Editing a Nanobody Against a Cyclophilin TM1367-like Domain-Containing Protein

The target, a cyclophilin TM1367-like domain-containing protein: MVETKILIDFEDIGIVECTLSDENNPRTYAAVLSRIPFESRANTWGAEIYFDTPITASIENSKKKVNIGDVAYWPPGKALCLFFGPTLASKGSEPVAASPVNVIGKVTKNIDVLSKVKDGTRLMVRFT

The starting nanobody, numbered sequentially along its chain: QVQLQESGGGLVQAGGSLRLSCAASRSLSGLLLMNWYRQPPGMQRELVATINSEGEGFYADSVKGRFTISRDRARNTVYLQMNSLKPEDTGVYYCNALVFNEERDRTERYWGQGTQVTVSS

Modelled complex:
């Protein structure tokens, strides 16, 4: 298992730290790392933030039911997703994606920042 | 590049039904999500329903069991069936498409102009 720390800087709101690993989706993990750093803009979907990326990766070991704090890649939208609570697809408190995603890590610091992020918030993804 | 046009709004009595349509100017190949938002008078726009590329619908708690989102691929149209309408459902309803643009290699959002729904007591 290989781990890498990244930062996602949400302009005028705050910075979250994520720890990515190759444990569950190693091809997706490598593809994501190959394109950092980059800028994007946030979208919200319940207690999920997602944003488009320059990353290309296919469905790997994907799933819809994920955990609070999960960082995942969504192949159809070329997007990274940060889950911090229930989404419109959830039936309880657990996050559920709108379609299968490749989980590649977790938000490890400042997860509370995510609740302040709005549609259109500018962001930068970078290494520590 | 994609234009969305809502229709089907109007004045309806509480307990009634309306069917909103969102017609796209062209085929929505690359459609990732289609959303319906509403903006109540004097309030912020809020997400009401989402349909994914597989045709699966998701709903805000305030409308679950009353509203149904669906897609007709052949007509390039997404529908919102609204039943058991309440005065608090009053607002301007907007459709919104999230589309992957292969030429620009990025996602893009398109908004319709909105259609007014008024639910009287």
């Amino acid at each position: 298992m290989v781990e890498t720390k990244i930062l996602i800087d949400f302009e005028d709101i705050g910075i979250v730290e994520c720890t990515l690993s190759d444990e569950n989706n190693p091809r997706t993990y490598a593809a994501v790392l190959s394109r950092i750093p980059f800028e994007s803009r946030a979208n919200t979907w319940g207690a999920e933030i997602y944003f488009d990326t320059p990353i290309t990766a296919s469905i790997e070991n994907s799933k819809k039911k994920v955990n609070i704090g999960d960082v995942a890649y969504w192949p159809p939208g070329k997007a990274l997703c940060l889950f911090f609570g229930p989404t419109l697809a959830s039936k309880g408190s657990e996050p559920v994606a709108a379609s299968p995603v490749n989980v590649i890590g977790k938000v490890t610091k400042n997860i509370d920042v995510l609740s302040k992020v709005k549609d259109g918030t500018r962001l930068m993804v970078r290494f520590t | 590049q994609v234009q969305l046009q809502e229709s089907g709004g109007g004045l309806v009595q509480a307990g009634g039904s309306l069917r909103l349509s969102c017609a796209a100017s062209r085929s929505l190949s690359g459609l990732l999500l289609m959303n319906w938002y509403r903006q109540p008078p004097g309030m912020q726009r809020e997400l009401v329903a989402t349909i994914n590329s597989e045709g699966e619908g998701f709903y805000a708690d305030s409308v679950k069991g009353r509203f149904t989102i669906s897609r007709d691929r052949a007509r390039n149209t997404v529908y919102l069936q609204m039943n058991s309408l309440k005065p608090e459902d009053t607002g301007v309803y907007y459709c919104n498409a999230l589309v992957f643009n292969e030429e620009r290699d990025r996602t893009e959002r398109y908004w319709g102009q909105g259609t007014q729904v008024t639910v009287s007591s």

Every structure and binding outcome here comes from computation, not from measurement.

What happens if the nanobody takes two edits in CDR3, D105E and R109S? Computed binding goes down sharply. In the starting design, D105 forms a salt bridge with the target's K78, and R109 hydrogen-bonds to the target's N43 and Y50. Glutamate keeps the charge but reaches farther, while serine is much shorter than arginine. The variant has no reliable pose, and we cannot tell which edit is responsible.

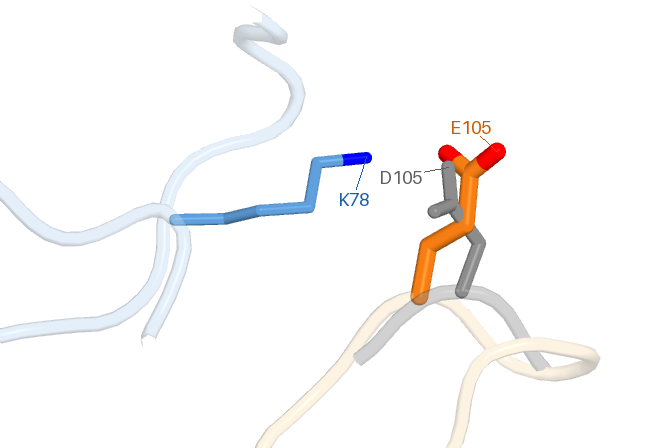
D105E near the target's K78, with the old side chain in gray, the new one in orange and target residues in blue. These views use one predicted model apiece and draw its polar contacts as dashes; the text goes by what most predictions agree on, which may be fewer bonds.

How does the starting design fare with T50I, in CDR2? The edit is predicted to destabilize the complex severely. Threonine both rests against the target's W45 and hydrogen-bonds to it. Isoleucine is similarly branched but bulkier and has no hydroxyl, and no dependable pose emerges. The lost hydrogen bond, the added bulk or both may be at fault.

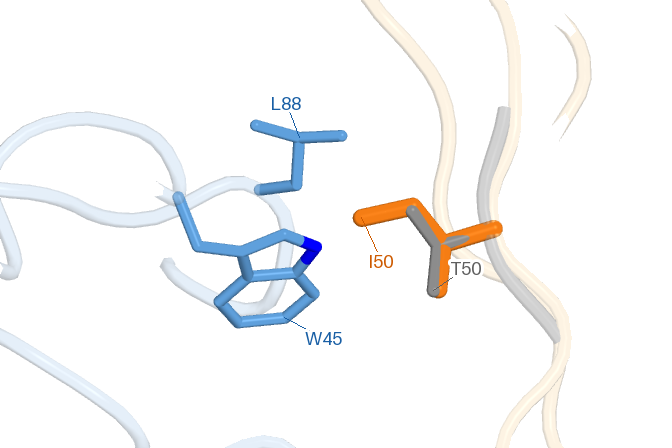
T50I laid onto the earlier design's pose, beside the target's W45 and L88.

What about F100L, in CDR3? This edit is predicted to boost binding, and the variant becomes the current lead. The phenylalanine lies against the target's K78, whereas the smaller leucine only grazes K78 and P76. The contacts do not explain the gain, though they suggest that an aromatic ring is unnecessary here.

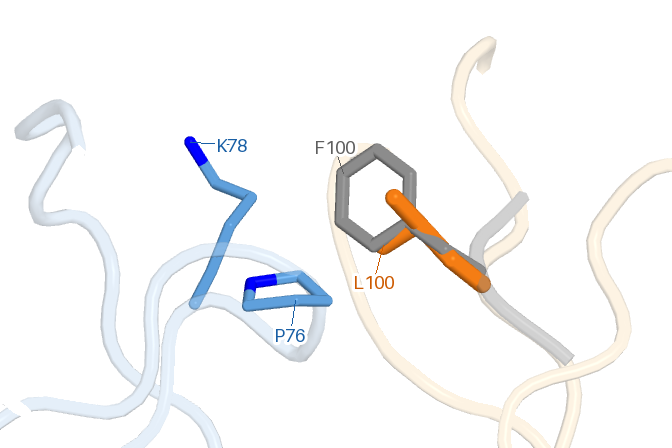
F100L with the target's P76 and K78.

What does F58K, in CDR2, do to the current lead? Computed binding drops steeply. F58 sits against a largely nonpolar patch formed by the target's W45, L88, A89 and A98. With lysine, the nanobody cannot be placed with confidence. A flexible, charged side chain is probably a poor substitute for a flat hydrophobic ring on such a surface.

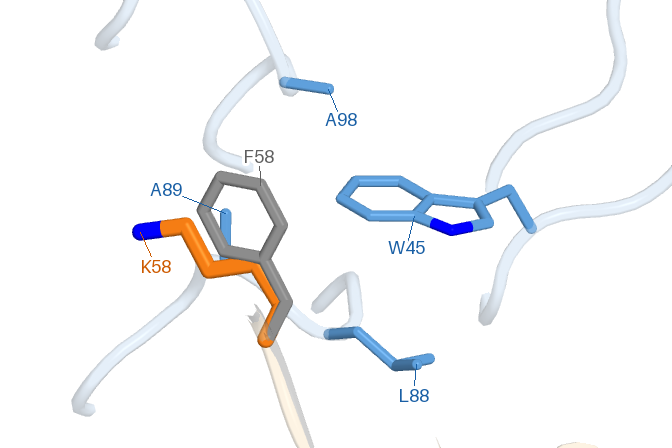
F58K laid onto the earlier design's pose, among the target's W45, L88, A89 and A98.

Suppose we combine Y59V in CDR2 with R109Y in CDR3: what then? The pair is predicted to diminish binding greatly. Y59 only brushes the target's L88, while R109 supplies hydrogen bonds to the target's N43 and Y50. A stiff tyrosine may be unable to reproduce those bonds, but without a trustworthy pose or separate variants, the valine could also be to blame.

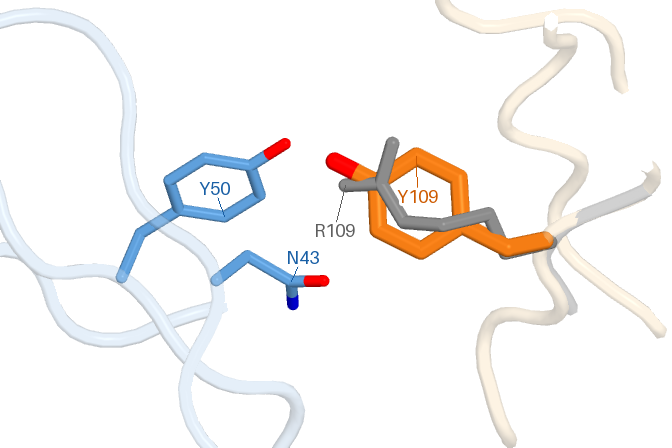
R109Y laid onto the earlier design's pose, near the target's N43 and Y50.

And if the edit is F58M? Computed binding goes down, though less than with lysine. Methionine meets the same target residues as phenylalanine: W45, L88, A89 and A98. Staying hydrophobic seems to preserve the arrangement, but a rigid, broad ring probably covers this patch better than a flexible chain does.

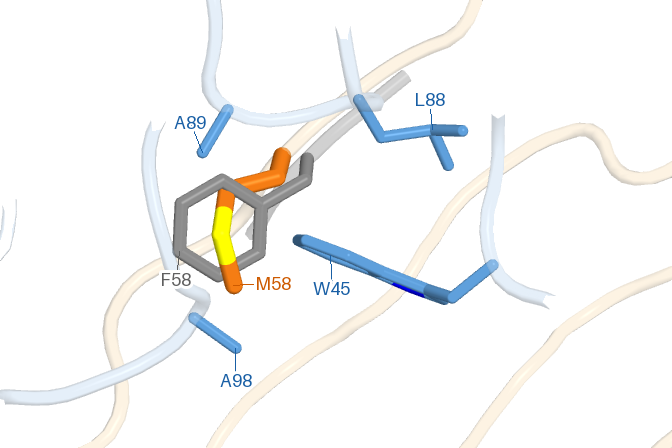
F58M among the target's W45, L88, A89 and A98.

What do E56Q and F58S, both in CDR2, do together? They are predicted to destabilize the complex badly, leaving no credible pose. Glutamine removes the charge that lets E56 form a salt bridge with the target's K64, and serine strips away the ring that covers the nonpolar patch. The other edits at position 58 make serine a likely culprit, although this round cannot separate the two.

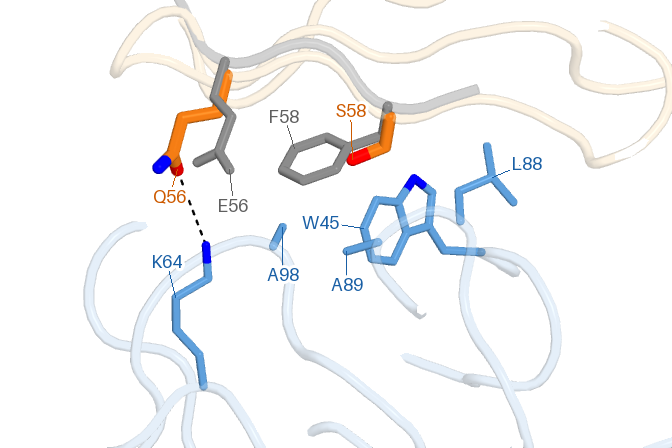
F58S and E56Q with the target's W45, K64, L88, A89 and A98.

Where do N52P in CDR2 and D105G in CDR3 take us? Computed binding stays about level, and the current lead is kept. The nanobody's N52 hydrogen-bonds to the backbone of the target's A98, while proline makes no lasting contact. D105 leans on the target's K78 and pairs with its charge, while glycine just skims the target's D52 and T53. Elsewhere, E56 loses its salt bridge and L100 settles against K78. These polar links appear dispensable in this combination, perhaps because other changes offset their loss.

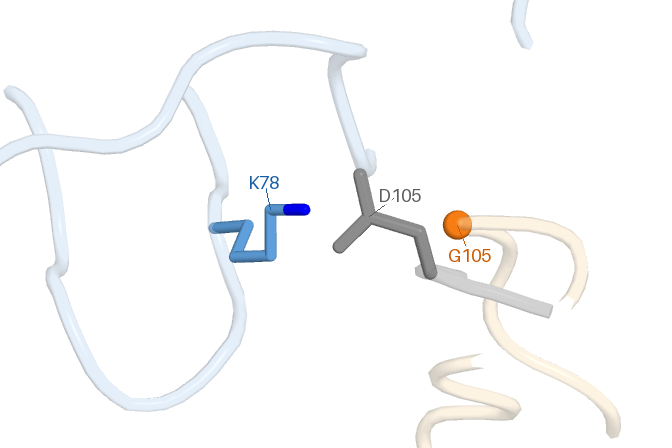
D105G beside the target's K78.

How does T50N fare? It is predicted to diminish binding drastically, and no convincing pose is found. Asparagine can form hydrogen bonds, yet it evidently does not replace threonine against the target's W45. Taken with isoleucine, this suggests that the site needs threonine's particular combination of compact shape and well-placed hydroxyl.

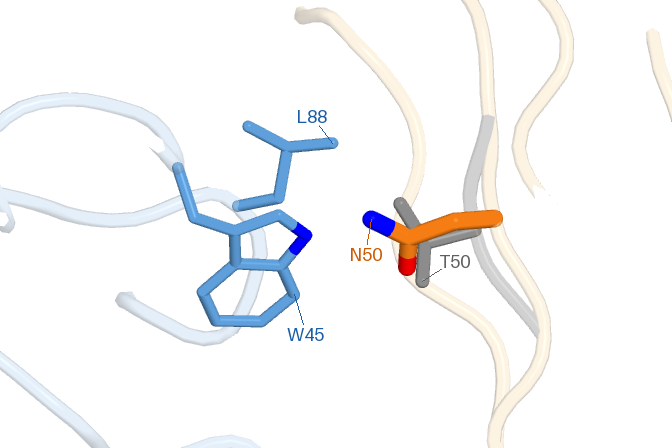
T50N laid onto the earlier design's pose, beside the target's W45 and L88.

What follows from Y59R together with R109K? Computed binding hardly moves, so neither edit is carried forward. Arginine at position 59 grazes the target's L88, much as tyrosine does. Lysine at 109 keeps a hydrogen bond to the target's N43 but loses the one to Y50. Unless the edits offset each other, position 59 seems fairly permissive and the bond to Y50 optional.

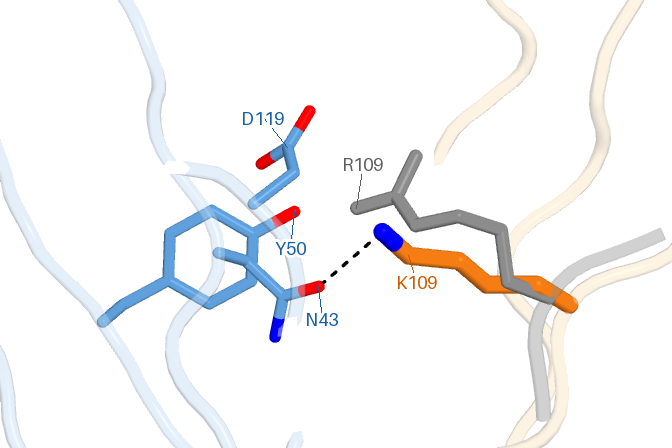
R109K with the target's N43, Y50 and D119.

What if we reverse a charge in CDR2 with E56R? Computed binding falls a long way. The salt bridge to the target's K64 gives way to a positive charge sitting close to that positive lysine, and a new contact between the nanobody's L32 and the target's G77 does not compensate. Since the bridge vanished at little apparent cost with N52P and D105G, repulsion is the likelier explanation.

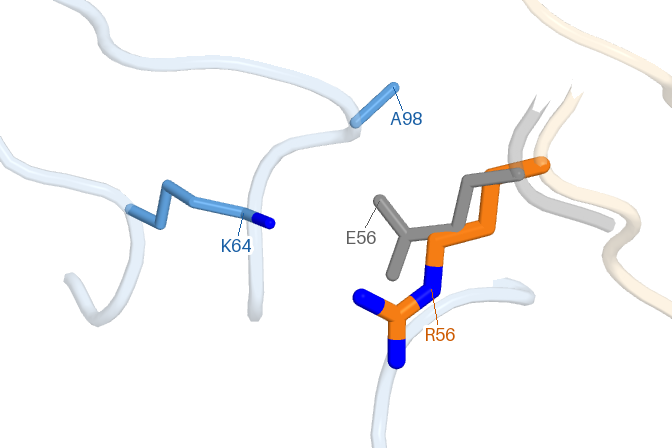
E56R with the target's K64 and A98.

What is the effect of N35M, in CDR1? The edit is predicted to destabilize the complex markedly. Asparagine only just reaches the target's W45, and methionine holds no consistent contact with the target. The nanobody's L98 also loses its contact with the target's Y50. The longer side chain may disturb its neighbors, so a residue can matter even when it hardly meets the target.

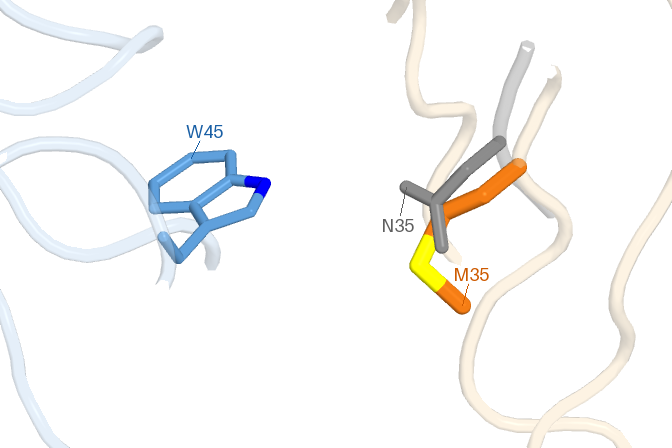
N35M near the target's W45.

Back in CDR3, how does L100H compare with the current lead? It is predicted to leave binding essentially unchanged, and leucine stays. Histidine rests on the target's K78, where leucine only skims K78 and P76, but the nanobody's T107 loses contact with the target's D52. The two effects may cancel. As with phenylalanine, closer contact with K78 brings no predicted advantage.

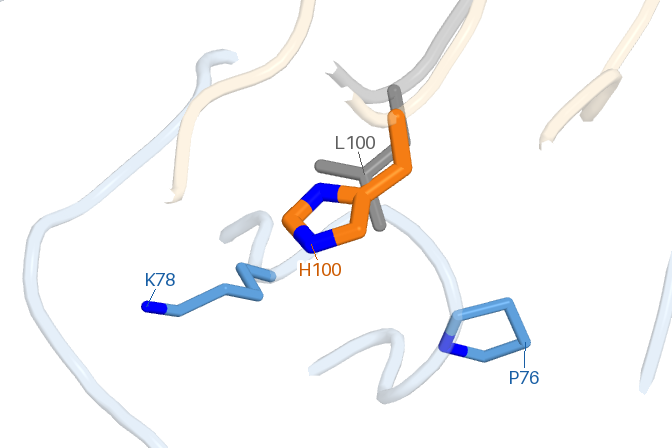
L100H with the target's P76 and K78.

What does L32F, in CDR1, bring? Computed binding goes down heavily. Leucine nestles against the target's W74 and P76, and with phenylalanine no reliable pose appears. Both side chains are hydrophobic, so size or shape is the probable cause: the ring may not fit the space that leucine occupies.

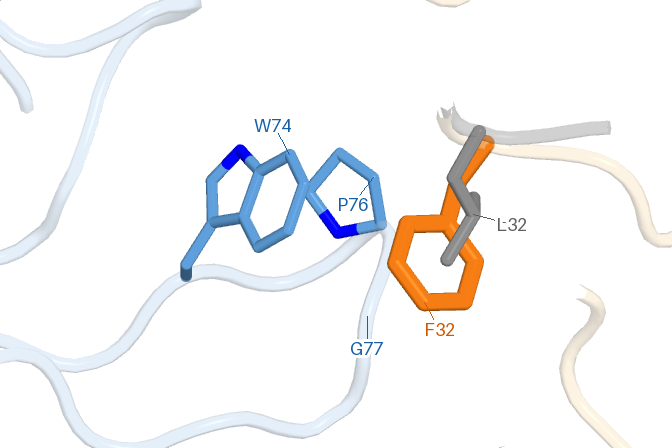
L32F with the target's W74, P76 and G77.

And R109H, on its own? This edit is predicted to stabilize the complex, and it joins F100L in the current lead. Histidine keeps the hydrogen bond to the target's N43 and gives up the one to Y50. Lysine shows the same pattern without a gain, albeit alongside Y59R, so the contacts alone do not account for the result. A compact, less flexible side chain may hold the bond to N43 at a lower cost.

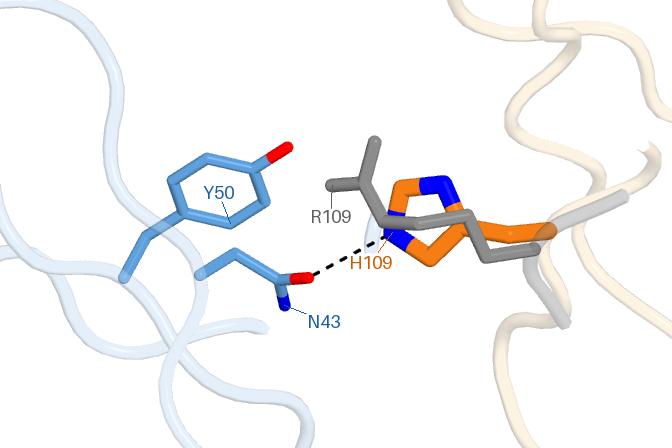
R109H with the target's N43 and Y50.

What happens when CDR3 takes an isomer, L98I? The edit is predicted to diminish binding substantially. Leucine lies against the target's Y50 and W74, while isoleucine only brushes Y50. The nanobody's T107 also loses the target's G77, and the contacts gained, L32 with G77 and L100 with K78, do not make up the difference. Branching nearer the backbone probably keeps the side chain from reaching the aromatic surface properly.

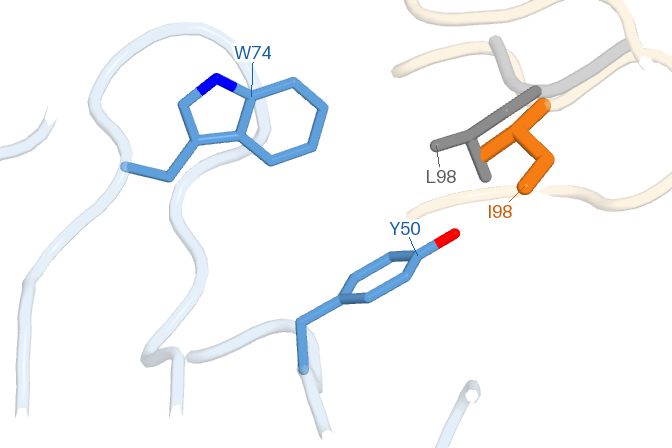
L98I with the target's Y50 and W74.

What comes of N52L with Y59F, both in CDR2? Computed binding goes up, and both edits enter the current lead. Position 52 trades its hydrogen bond to the backbone of the target's A98 for nonpolar contact with that residue. Phenylalanine at 59 grazes the target's L88 just as tyrosine does. L100 now rests on the target's K78, while the nanobody's L33 and L98 lose contact with W74. Leucine may extend the hydrophobic cover that F58 gives A98, but neither edit is tested alone, so the credit belongs to the pair.

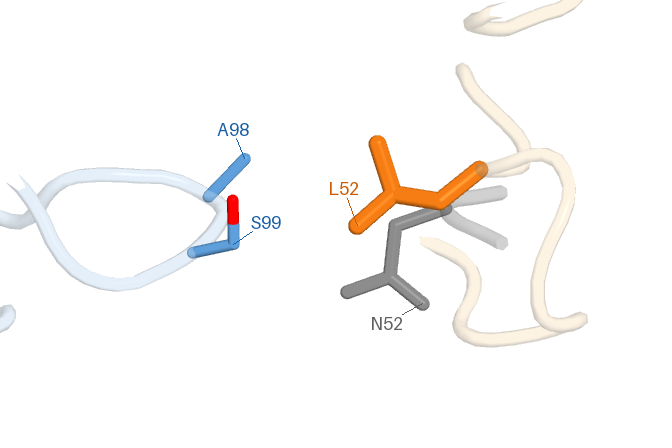
N52L with the target's A98 and S99.

The best design overall carries N52L, Y59F, F100L and R109H. It is predicted to bind far better than the starting nanobody, and its interface is modelled with confidence.

Its sequence is: QVQLQESGGGLVQAGGSLRLSCAASRSLSGLLLMNWYRQPPGMQRELVATILSEGEGFFADSVKGRFTISRDRARNTVYLQMNSLKPEDTGVYYCNALVLNEERDRTEHYWGQGTQVTVSS

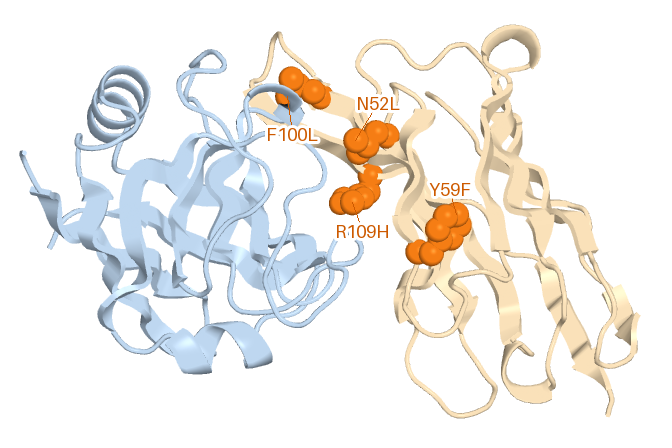
The whole final complex, with the target in pale blue, the nanobody in pale orange and the side chains that differ from the start as orange spheres.

So what does this target want from a binder? The predictions favor hydrophobic cover for its W45, L88, A89 and A98, supplied by phenylalanine at nanobody position 58, with framework L47 and CDR2 L52 alongside. They favor threonine at 50, which both touches and hydrogen-bonds to W45. They also favor leucine at 32, against the target's W74, P76 and G77, and at 98, against its Y50.

Among the polar contacts, the predictions favor histidine at 109 for the target's N43, and an acidic residue over a basic one at 56, facing the target's K64. In the best design, the nanobody's D105 pairs with the target's K78, R106 and T107 engage the target's D52, and the nanobody's own K64 hydrogen-bonds to the backbone of the target's S90, though none of these is tested in isolation. Position 100 does better with leucine than phenylalanine, and accepts histidine.

The predictions argue against a positive charge at 56, losing the ring at 58, adding a ring at 32, and lengthening N35 to methionine. They also warn against assuming that similar side chains are interchangeable: isoleucine in place of either T50 or L98 comes at a large predicted cost.